# Tuning a nanobody against a bacterial DUF429 protein

The starting design is a 118-residue nanobody that sits across strands and loops of its target, a bacterial DUF429 domain-containing protein. No experiment stands behind the structures or binding outcomes here; both are computed predictions.

Target sequence: MKVSENKKILITVKAYPNPNRKRGETVCCAGVDIDNRQLIRLHPVPFRDLAEHQKFRKYDIISVDCFRPSNDSRPESFSIHVPSIRILDHLDSESGTWKKRKEIVSRIPVKSMCQVIRDSSESNLSLGLVKPRDVSFEFLRRKISDPKKREEFYAQTSLLNKTKGVIEEIPLLFYYRFRCDGFEKCMGHKLSIVDWEICQAYRNWRDKYSKEELQEKIREQWLKISDTSKKDVLYFVGNMNRFRNTFLILGVFYPTKT

Starting nanobody: QWQLVESGGGLVQAGGSLRLSCTASGFSIEPYNMGWYRQTAGNEREWVAFINEVGVTNYADSVKGRFTISRDNAKNTVYLQMNSLKPEDTAVYYCAAVDIISEEPDHWGQGTPVTVSS

A model of the two together, with the target as the first chain:
Amino acid sequence: MKVSENKKILITVKAYPNPNRKRGETVCCAGVDIDNRQLIRLHPVPFRDLAEHQKFRKYDIISVDCFRPSNDSRPESFSIHVPSIRILDHLDSESGTWKKRKEIVSRIPVKSMCQVIRDSSESNLSLGLVKPRDVSFEFLRRKISDPKKREEFYAQTSLLNKTKGVIEEIPLLFYYRFRCDGFEKCMGHKLSIVDWEICQAYRNWRDKYSKEELQEKIREQWLKISDTSKKDVLYFVGNMNRFRNTFLILGVFYPTKT
Amino acid sequence: QWQLVESGGGLVQAGGSLRLSCTASGFSIEPYNMGWYRQTAGNEREWVAFINEVGVTNYADSVKGRFTISRDNAKNTVYLQMNSLKPEDTAVYYCAAVDIISEEPDHWGQGTPVTVSS
């Protein structure tokens, strides 16, 4: 029998929806467990199927009943009782200074990406908050599935409570390349960006720009977000459950330097 | 039209080595995560090794230190170097293209049998 605990969480991460034949579409969400001063992963979240009053945004404070998952041993991972989701507050950007957001996020130790990788192999750490330097942005084109065949594939196994089609595949992979701040031995890192926002930017802009223009608009925007000369940039990073050495950028924290 | 073809399997004595290859046709492996899996009779396929699109590797505990996965995107090929082979490594080995978001294999090869004699 699993013991549940109600948690107050500042949501800092919403990854692009992942279709799943057994459970339907899921979204990986993460943030700060405010009272326990630690990073927390919430998975699975059937985000697009939530009631409208439960559809939280990044930087909402929510309450939700959490319990340990049976199929994910990572120490930061929790399953949720979806009906218990309540949106308590929203922390706005305060004209880019992010003061209230910083108050909560600063409770989490900042580590180098190199340290996060070591901690993962030594203690199963699966989430981290990292400070980058020398940031660049890269993308890679990929072949995607035929949309009709993909829709048919997922429709066969996710008939329950389905109100939307399967989420669109994005024909690009997006990456930040960066080095650890303050560590001379860092060989650099290239991590995929899986934040819903970059995928949504592709989806919103693909009809407004040519292919080349679209790629450059995304590059410009994501380099502005990660401009460490103007922003106190941190990355929320997390690994893949099956492949614990592989880390992804789940979200970018980018208050303007004051 | 998407196809993965494994090769390099065979019979080998315990303690020996084999190098498996997996060549893709109809698509480029460059943007994909690639994995090796194996299957023994009466069991489900089990994961063996993984290499992501930027070269980061992961291994199952049973093969760590003995097996090495690598990729050569110019040849559209993924390799599994298997050293210090044990009879327990006897299986049919499958190559797979793994979706980065779902963490599940999308495309499988036909498999190449490996037998390790004691």
């Amino acid at each position: 029998m699993k013991v549940s605990e109600n948690k107050k969480i500042l949501i800092t991460v919403k990854a692009y929806p992942n279709p799943n034949r057994k459970r339907g579409e899921t979204v990986c969400c993460a943030g700060v467990d405010i009272d326990n001063r630690q990073l927390i992963r919430l998975h699975p979240v059937p985000f697009r199927d939530l009631a409208e009053h439960q559809k939280f945004r990044k930087y909402d404070i929510i309450s939700v009943d959490c319990f340990r998952p049976s199929n994910d041993s990572r120490p930061e991972s929790f399953s949720i009782h979806v009906p218990s989701i309540r949106i308590l507050d929203h922390l706005d950007s305060e004209s880019g200074t992010w003061k209230k957001r910083k108050e909560i996020v600063s409770r989490i130790p900042v580590k180098s990406m190199c340290q996060v990788i070591r901690d993962s192999s030594e203690s199963n750490l699966s989430l981290g908050l990292v400070k980058p330097r020398d940031v660049s942005f890269e993308f890679l084109r990929r072949k995607i599935s035929d949309p009709k065949k993909r829709e048919e594939f997922y429709a066969q196994t996710s008939l329950l409570n389905k109100t939307k089609g399967v989420i669109e595949e994005i024909p690009l992979l997006f990456y930040y390349r960066f080095r650890c701040d303050g560590f001379e031995k860092c060989m650099g890192h290239k991590l995929s960006i899986v934040d819903w926002e970059i995928c949504q930017a592709y989806r919103n802009w693909r009809d407004k720009y040519s292919k080349e223009e679209l790629q450059e608009k995304i590059r410009e925007q994501w380099l502005k977000i990660s401009d460490t000369s103007k922003k106190d940039v941190l990355y929320f990073v997390g690994n893949m459950n099956r492949f614990r050495n592989t880390f992804l950028i789940l979200g970018v924290f980018y208050p303007t330097k004051t | 039209q998407w196809q993965l073809v494994e090769s390099g399997g065979g019979l080998v004595q315990a303690g020996g080595s084999l190098r498996l290859s997996c060549t893709a046709s109809g698509f480029s492996i460059e943007p994909y995560n690639m994995g090796w899996y194996r299957q023994t009779a009466g069991n489900e396929r089990e994961w063996v090794a993984f290499i992501n699109e930027v070269g980061v590797t992961n291994y199952a505990d049973s093969v760590k230190g003995r097996f090495t996965i690598s990729r050569d995107n110019a040849k559209n090929t993924v390799y599994l170097q298997m050293n210090s082979l044990k009879p327990e490594d006897t299986a049919v080995y499958y190559c797979a293209a793994v979706d980065i978001i779902s963490e599940e294999p999308d495309h499988w090869g036909q498999g190449t049998p490996v037998t390790v004699s004691s």

Numbering runs sequentially along each chain, not by an antibody scheme. The binder's CDR1 loop lies against target Leu140, Arg142 and Lys143, while CDR2 meets target Tyr175, Lys190, Phe243 and Asn245. CDR3 reaches target Asn18 and Met240 and forms salt bridges with target Arg142 and Arg242. Each round mutates the best design so far and is judged against it.

## Round 1

Problem: Binder Glu53 hydrogen-bonds to target Tyr175, and binder Val56 rests on target Asn245. What happens to binding with p.Glu53Asp + p.Val56Ile?

Solution: It is predicted to improve greatly, and both mutations are kept. The new residues keep the same partners, binder Phe50 gains contact with target Met240, and binder Ile101 loses its backbone hydrogen bond to target Asn18. A shorter acid might seat CDR2 better, but neither mutation can be credited alone.

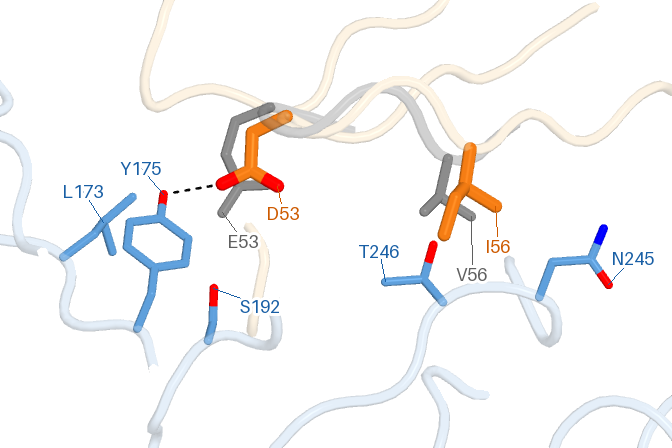
p.Glu53Asp + p.Val56Ile near target Tyr175 and Asn245, with old side chains gray, new ones orange and target residues blue. Dashes in these pictures mark polar contacts in a single prediction; the text follows the consensus of the predictions, so the two can differ.

## Round 2

Problem: Binder Glu103 lies against target Met240, Asn241 and Arg242, hydrogen-bonding to the backbone of that loop. Binder Asp106 has no lasting contact. Is p.Glu103Tyr + p.Asp106Tyr neutral for binding?

Solution: No, it is predicted to be highly detrimental and is discarded. The nanobody can no longer be placed reliably. Losing the glutamate's hold on the loop is a plausible cause, though the mutations are not separated.

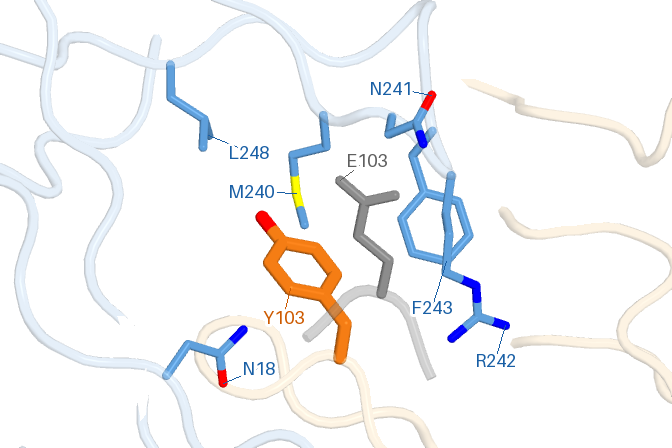
p.Glu103Tyr beside target Met240, Asn241, Arg242 and Phe243.

## Round 3

Problem: Binder Asn52, in CDR2, touches and hydrogen-bonds to target Thr246. What does p.Asn52Met do to the strength of the complex?

Solution: It sharply weakens the modelled complex, so Asn52 stays. No dependable binding arrangement emerges. Methionine is longer and cannot match the amide's hydrogen bonding, which probably suits it poorly to this polar spot.

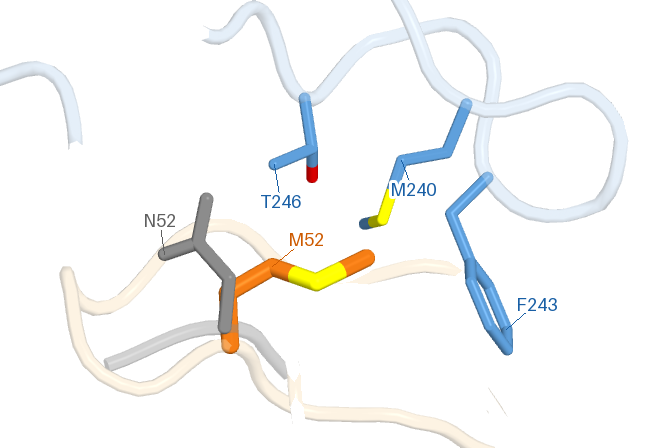
p.Asn52Met near target Met240, Phe243 and Thr246.

## Round 4

Problem: Binder Ile101, in CDR3, leans on target Asn18. What happens to binding if we go with p.Ile101Leu?

Solution: Predicted binding improves, and the mutation is carried forward. Leu101 still touches target Asn18, restores the backbone hydrogen bond to it and reaches target Val194. Binder Ile100 shifts from target Leu248 to Leu173. Moving the side chain's branch away from the backbone may let the loop fit more comfortably.

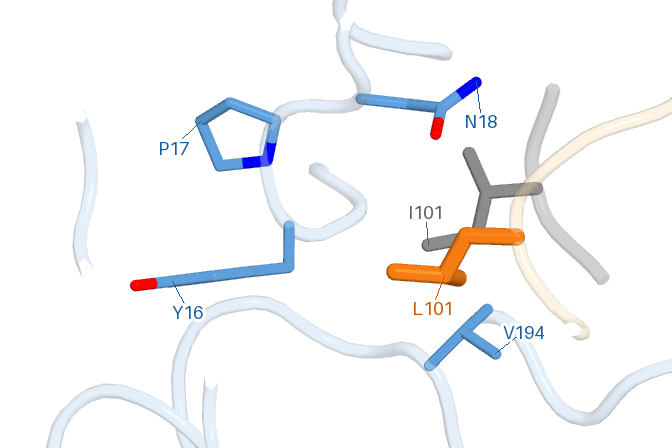
p.Ile101Leu among target Tyr16, Pro17, Asn18 and Val194.

## Round 5

Problem: Binder Ser102 only grazes target Asn18 and Met240. Is p.Ser102Asn a neutral change?

Solution: No, computed binding is much weaker, and serine is retained. Asn102 forms a hydrogen bond to target Asn18, so the contacts do not explain the loss.

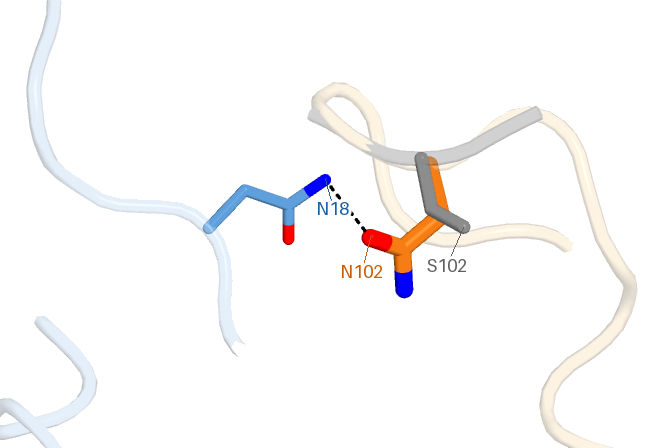
p.Ser102Asn next to target Asn18.

## Round 6

Problem: Binder Tyr32 brushes target Lys143, and binder Ile100 sits on target Leu173. What does p.Tyr32Asp + p.Ile100Phe do to the strength of the complex?

Solution: Nothing notable in the prediction, and the pair is not adopted. Asp32 forms a salt bridge with target Lys143, and Phe100 spreads over target Leu173, Ser192 and Leu248. Losses may offset these gains: binder Gly26 gives up a backbone hydrogen bond to target Lys143, and binder Pro31 leaves target Leu173.

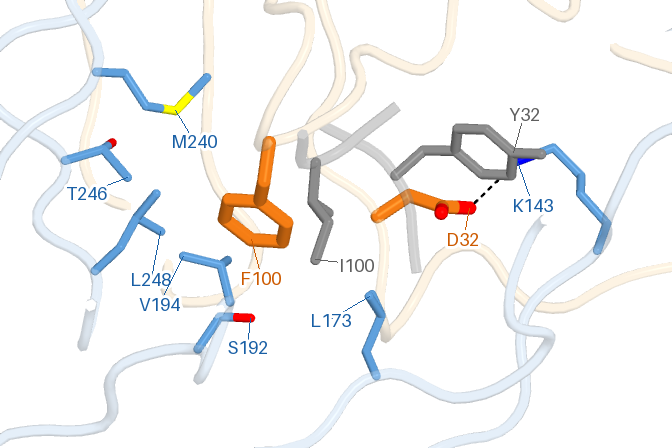
p.Tyr32Asp + p.Ile100Phe with target Lys143, Leu173, Ser192 and Leu248.

## Round 7

Problem: Binder Asn58, in CDR2, contacts target Phe243 and Asn245 and hydrogen-bonds to the latter's backbone. What happens to binding with p.Asn58Ile?

Solution: It is expected to get far weaker, so Asn58 remains. The variant's position on the target is uncertain. An isoleucine side chain cannot form hydrogen bonds, so the mutation likely removes an anchor to the target loop.

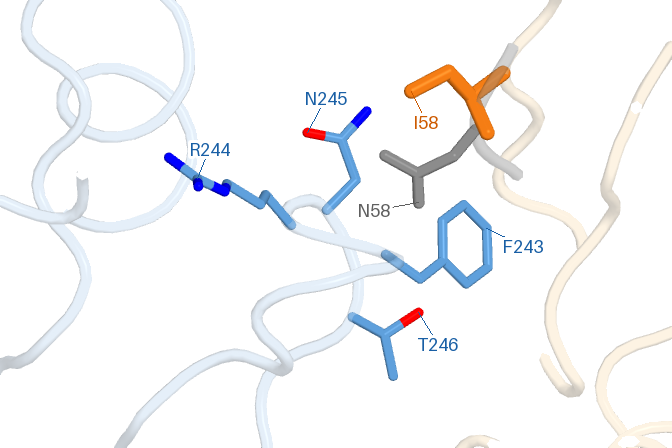
p.Asn58Ile beside target Phe243, Arg244, Asn245 and Thr246.

## Round 8

Problem: Binder Pro31, in CDR1, nestles against target Leu140, Arg142 and Leu173. Is p.Pro31Trp neutral as far as binding goes?

Solution: No, it is predicted to be beneficial and joins the best design so far. Trp31 keeps target Leu140 and Arg142, trades Leu173 for Lys143 and hydrogen-bonds to the backbone of target Arg141. Binder Leu101 also reaches target Tyr16. The indole probably helps by offering both a broad packing face and an NH donor.

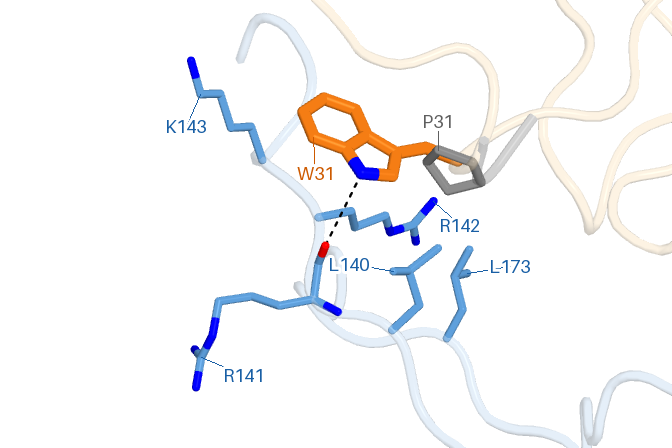
p.Pro31Trp against target Leu140, Arg141, Arg142 and Lys143.

## Round 9

Problem: Binder Phe50, in CDR2, presses against target Phe243. What does p.Phe50Tyr do to the strength of the complex?

Solution: It greatly weakens predicted binding and is dropped. Tyr50 still meets target Phe243, but binder Asn58 loses that ring, and binder Leu101 loses target Tyr16. The added hydroxyl may be costly to accommodate in a largely nonpolar patch.

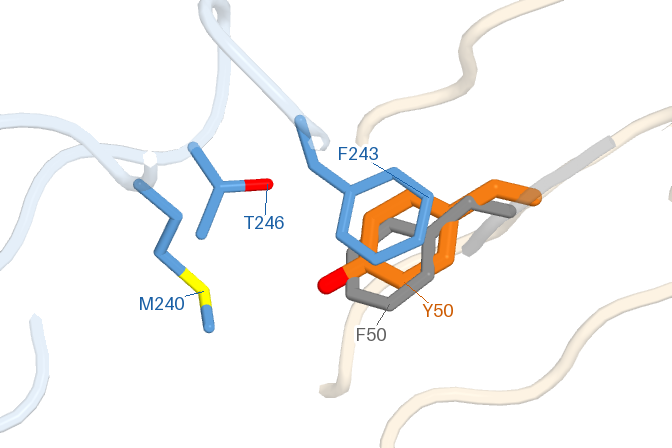
p.Phe50Tyr near target Met240, Phe243 and Thr246.

## Round 10

Problem: Binder Trp31 covers target Leu140, Arg142 and Lys143 and bonds to the backbone of target Arg141. What happens to binding if we go with p.Trp31Val?

Solution: Modelled binding gets weaker, so tryptophan stays. Val31 touches target Leu140, Arg142 and Leu173, as proline did. The decline probably reflects the lost hydrogen bond and shorter reach.

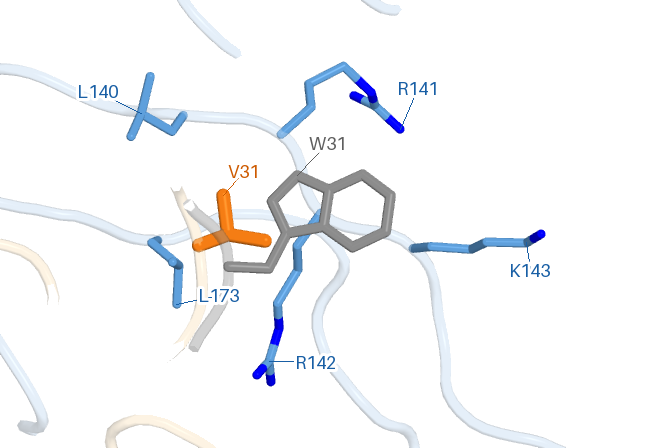
p.Trp31Val with target Leu140 through Lys143 and Leu173.

## Round 11

Problem: Binder Glu103 runs along the target loop from Met240 to Phe243, hydrogen-bonding to the backbone at Asn241 and Arg242. Is p.Glu103Gly neutral?

Solution: No, it is severely detrimental to predicted binding and is rejected. No trustworthy placement is found. This mutation isolates position 103 and suggests that the glutamate is an anchor, although glycine's flexibility could add to the damage.

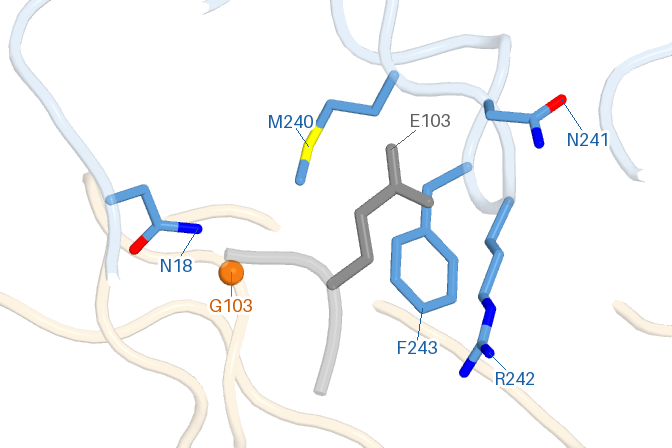
p.Glu103Gly, overlaid on the earlier design's pose, beside target Met240 through Phe243.

## Round 12

Problem: Binder Ile56 rests on target Asn245. What does p.Ile56Thr do to the strength of the complex?

Solution: Its computed strength is about the same, and Ile56 is retained. Thr56 keeps the contact with target Asn245, which apparently does not require a wholly hydrophobic partner.

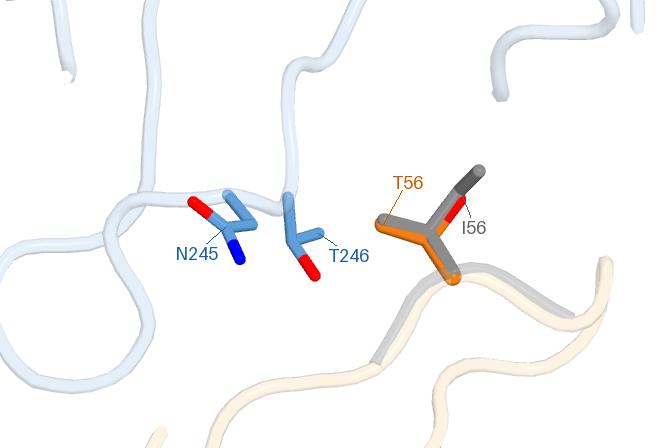
p.Ile56Thr beside target Asn245 and Thr246.

## Round 13

Problem: Binder Phe50 contacts target Phe243, and binder Asn52 hydrogen-bonds to target Thr246. What happens to binding with p.Phe50Val + p.Asn52Gln?

Solution: It is predicted to weaken, and neither mutation is kept. Both new residues retain those contacts, and binder Asn58 even gains hydrogen bonds, though binder Leu101 leaves target Tyr16. Valine may fill too little space or glutamine may be too long; the pair cannot tell us which.

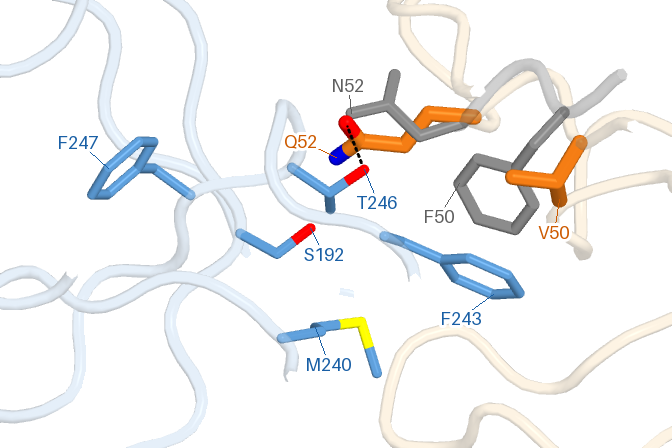
p.Phe50Val + p.Asn52Gln near target Met240, Phe243 and Thr246.

## Round 14

Problem: Binder Trp31 lies along target Leu140 to Lys143, and binder Val54 touches target Tyr175 and Lys190. Is p.Trp31Ile + p.Val54Tyr neutral for binding?

Solution: No, the prediction is strongly unfavorable, and the pair is set aside. Ile31 loses target Lys143 and the hydrogen bond to target Arg141. Tyr54 adds a bond to the backbone of target Lys190, but binder Asn52 parts from target Thr246. Losing the indole and crowding CDR2 could both contribute.

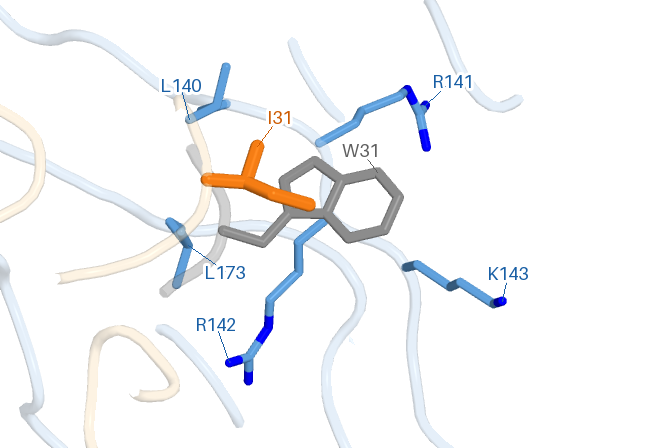
p.Trp31Ile against target Leu140, Arg141, Arg142 and Lys143.

## Round 15

Problem: Binder Asn52 sits against target Thr246 and hydrogen-bonds to it. What does p.Asn52Asp do to the strength of the complex?

Solution: It strengthens the predicted complex and is carried forward. Asp52 keeps these contacts, while binder Asn58 gains hydrogen bonds to target Thr246 and the backbone of target Arg244. The backbone of binder Glu103 also bonds to target Arg242. A carboxylate may accept the threonine's hydrogen bond better without adding bulk. The Asn58 gains also appear in round 13, so they alone do not guarantee improvement.

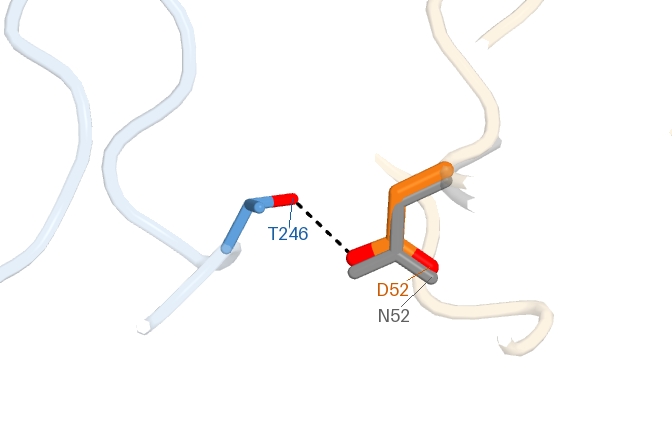
p.Asn52Asp next to target Thr246.

## Round 16

Problem: Binder Tyr32 lightly touches target Ser145, and binder Val54 leans on target Tyr175 and Lys190. What happens to binding with p.Tyr32Val + p.Val54Gly?

Solution: Computed binding gets much weaker, and the pair is discarded. Neither new residue holds a stable contact. Binder Glu30 leaves target Leu140, and binder Trp31 loses its bond to target Arg141. Smaller side chains may loosen both loops, but the blame cannot be divided.

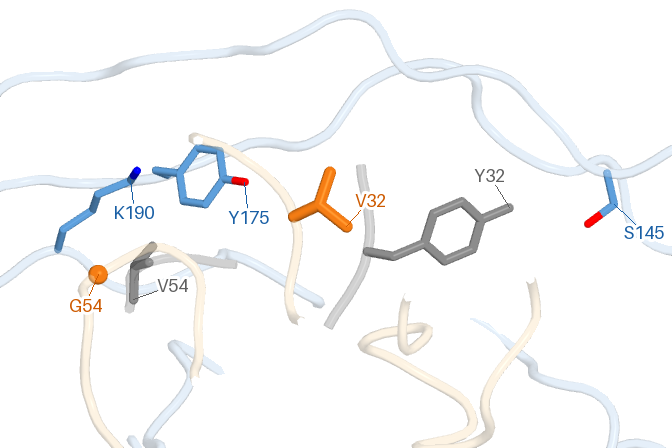
p.Tyr32Val + p.Val54Gly with target Ser145, Tyr175 and Lys190.

## Round 17

Problem: Binder Ile56 contacts target Asn245. Is p.Ile56Ser a neutral change?

Solution: Yes, it is predicted to be roughly neutral, and isoleucine stays. Ser56 only skims target Asn245. Binder Asp53 gains a hydrogen bond to target Ser192, while binder Ser102 loses target Asn18. Together with the threonine result, this suggests that packing at position 56 contributes little.

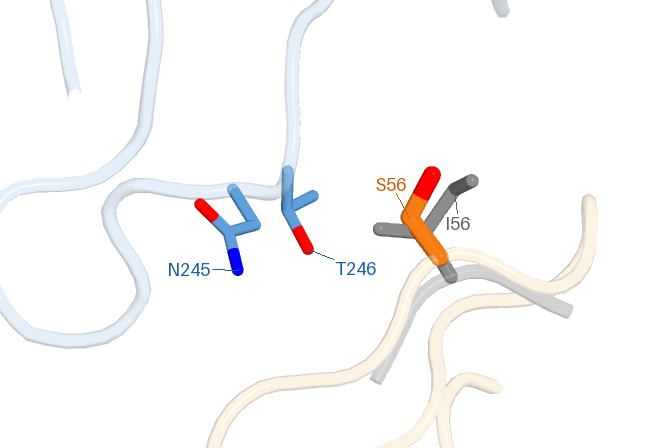
p.Ile56Ser beside target Asn245 and Thr246.

## The best design

The overall best design comes from round 15 and carries p.Pro31Trp + p.Asn52Asp + p.Glu53Asp + p.Val56Ile + p.Ile101Leu. It is predicted to bind far better than the starting design, with a confidently modelled interface.

Final nanobody: QWQLVESGGGLVQAGGSLRLSCTASGFSIEWYNMGWYRQTAGNEREWVAFIDDVGITNYADSVKGRFTISRDNAKNTVYLQMNSLKPEDTAVYYCAAVDILSEEPDHWGQGTPVTVSS

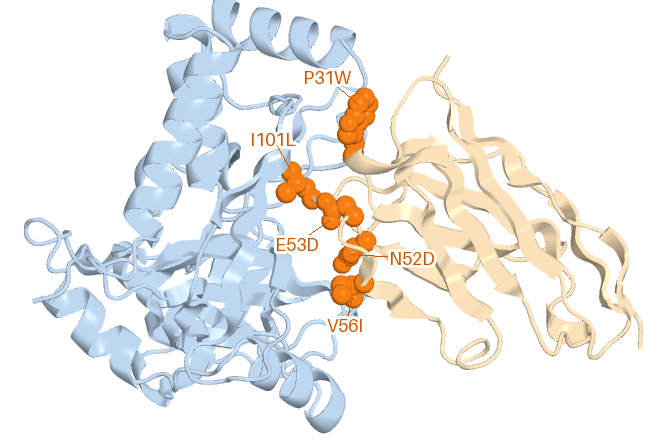
The whole final complex, with the target pale blue, the binder pale orange and side chains that differ from the start as orange spheres.

## What this target wants from a binder

The predictions favor a precise fit to the target stretch from Met240 to Thr246. Binder Glu103 and Asn58 hydrogen-bond to its backbone, a short acid at binder position 52 engages target Thr246, and binder Phe50 supplies a nonpolar ring against target Phe243.

Around that core, they favor tryptophan at binder position 31, for broad packing and a hydrogen bond to the target backbone, and leucine at 101, near target Asn18 and Val194. Binder Asp53 and Val54 cover target Tyr175, although neither is tested alone. Binder position 56 is permissive, accepting isoleucine, threonine or serine.

On the binder, the predictions argue against hydrophobic replacements at 52 or 58, removing the glutamate at 103, shrinking Trp31, tyrosine at 50 and asparagine at 102. Extra contacts alone are a poor guide, since several variants gain hydrogen bonds yet are predicted to bind more weakly.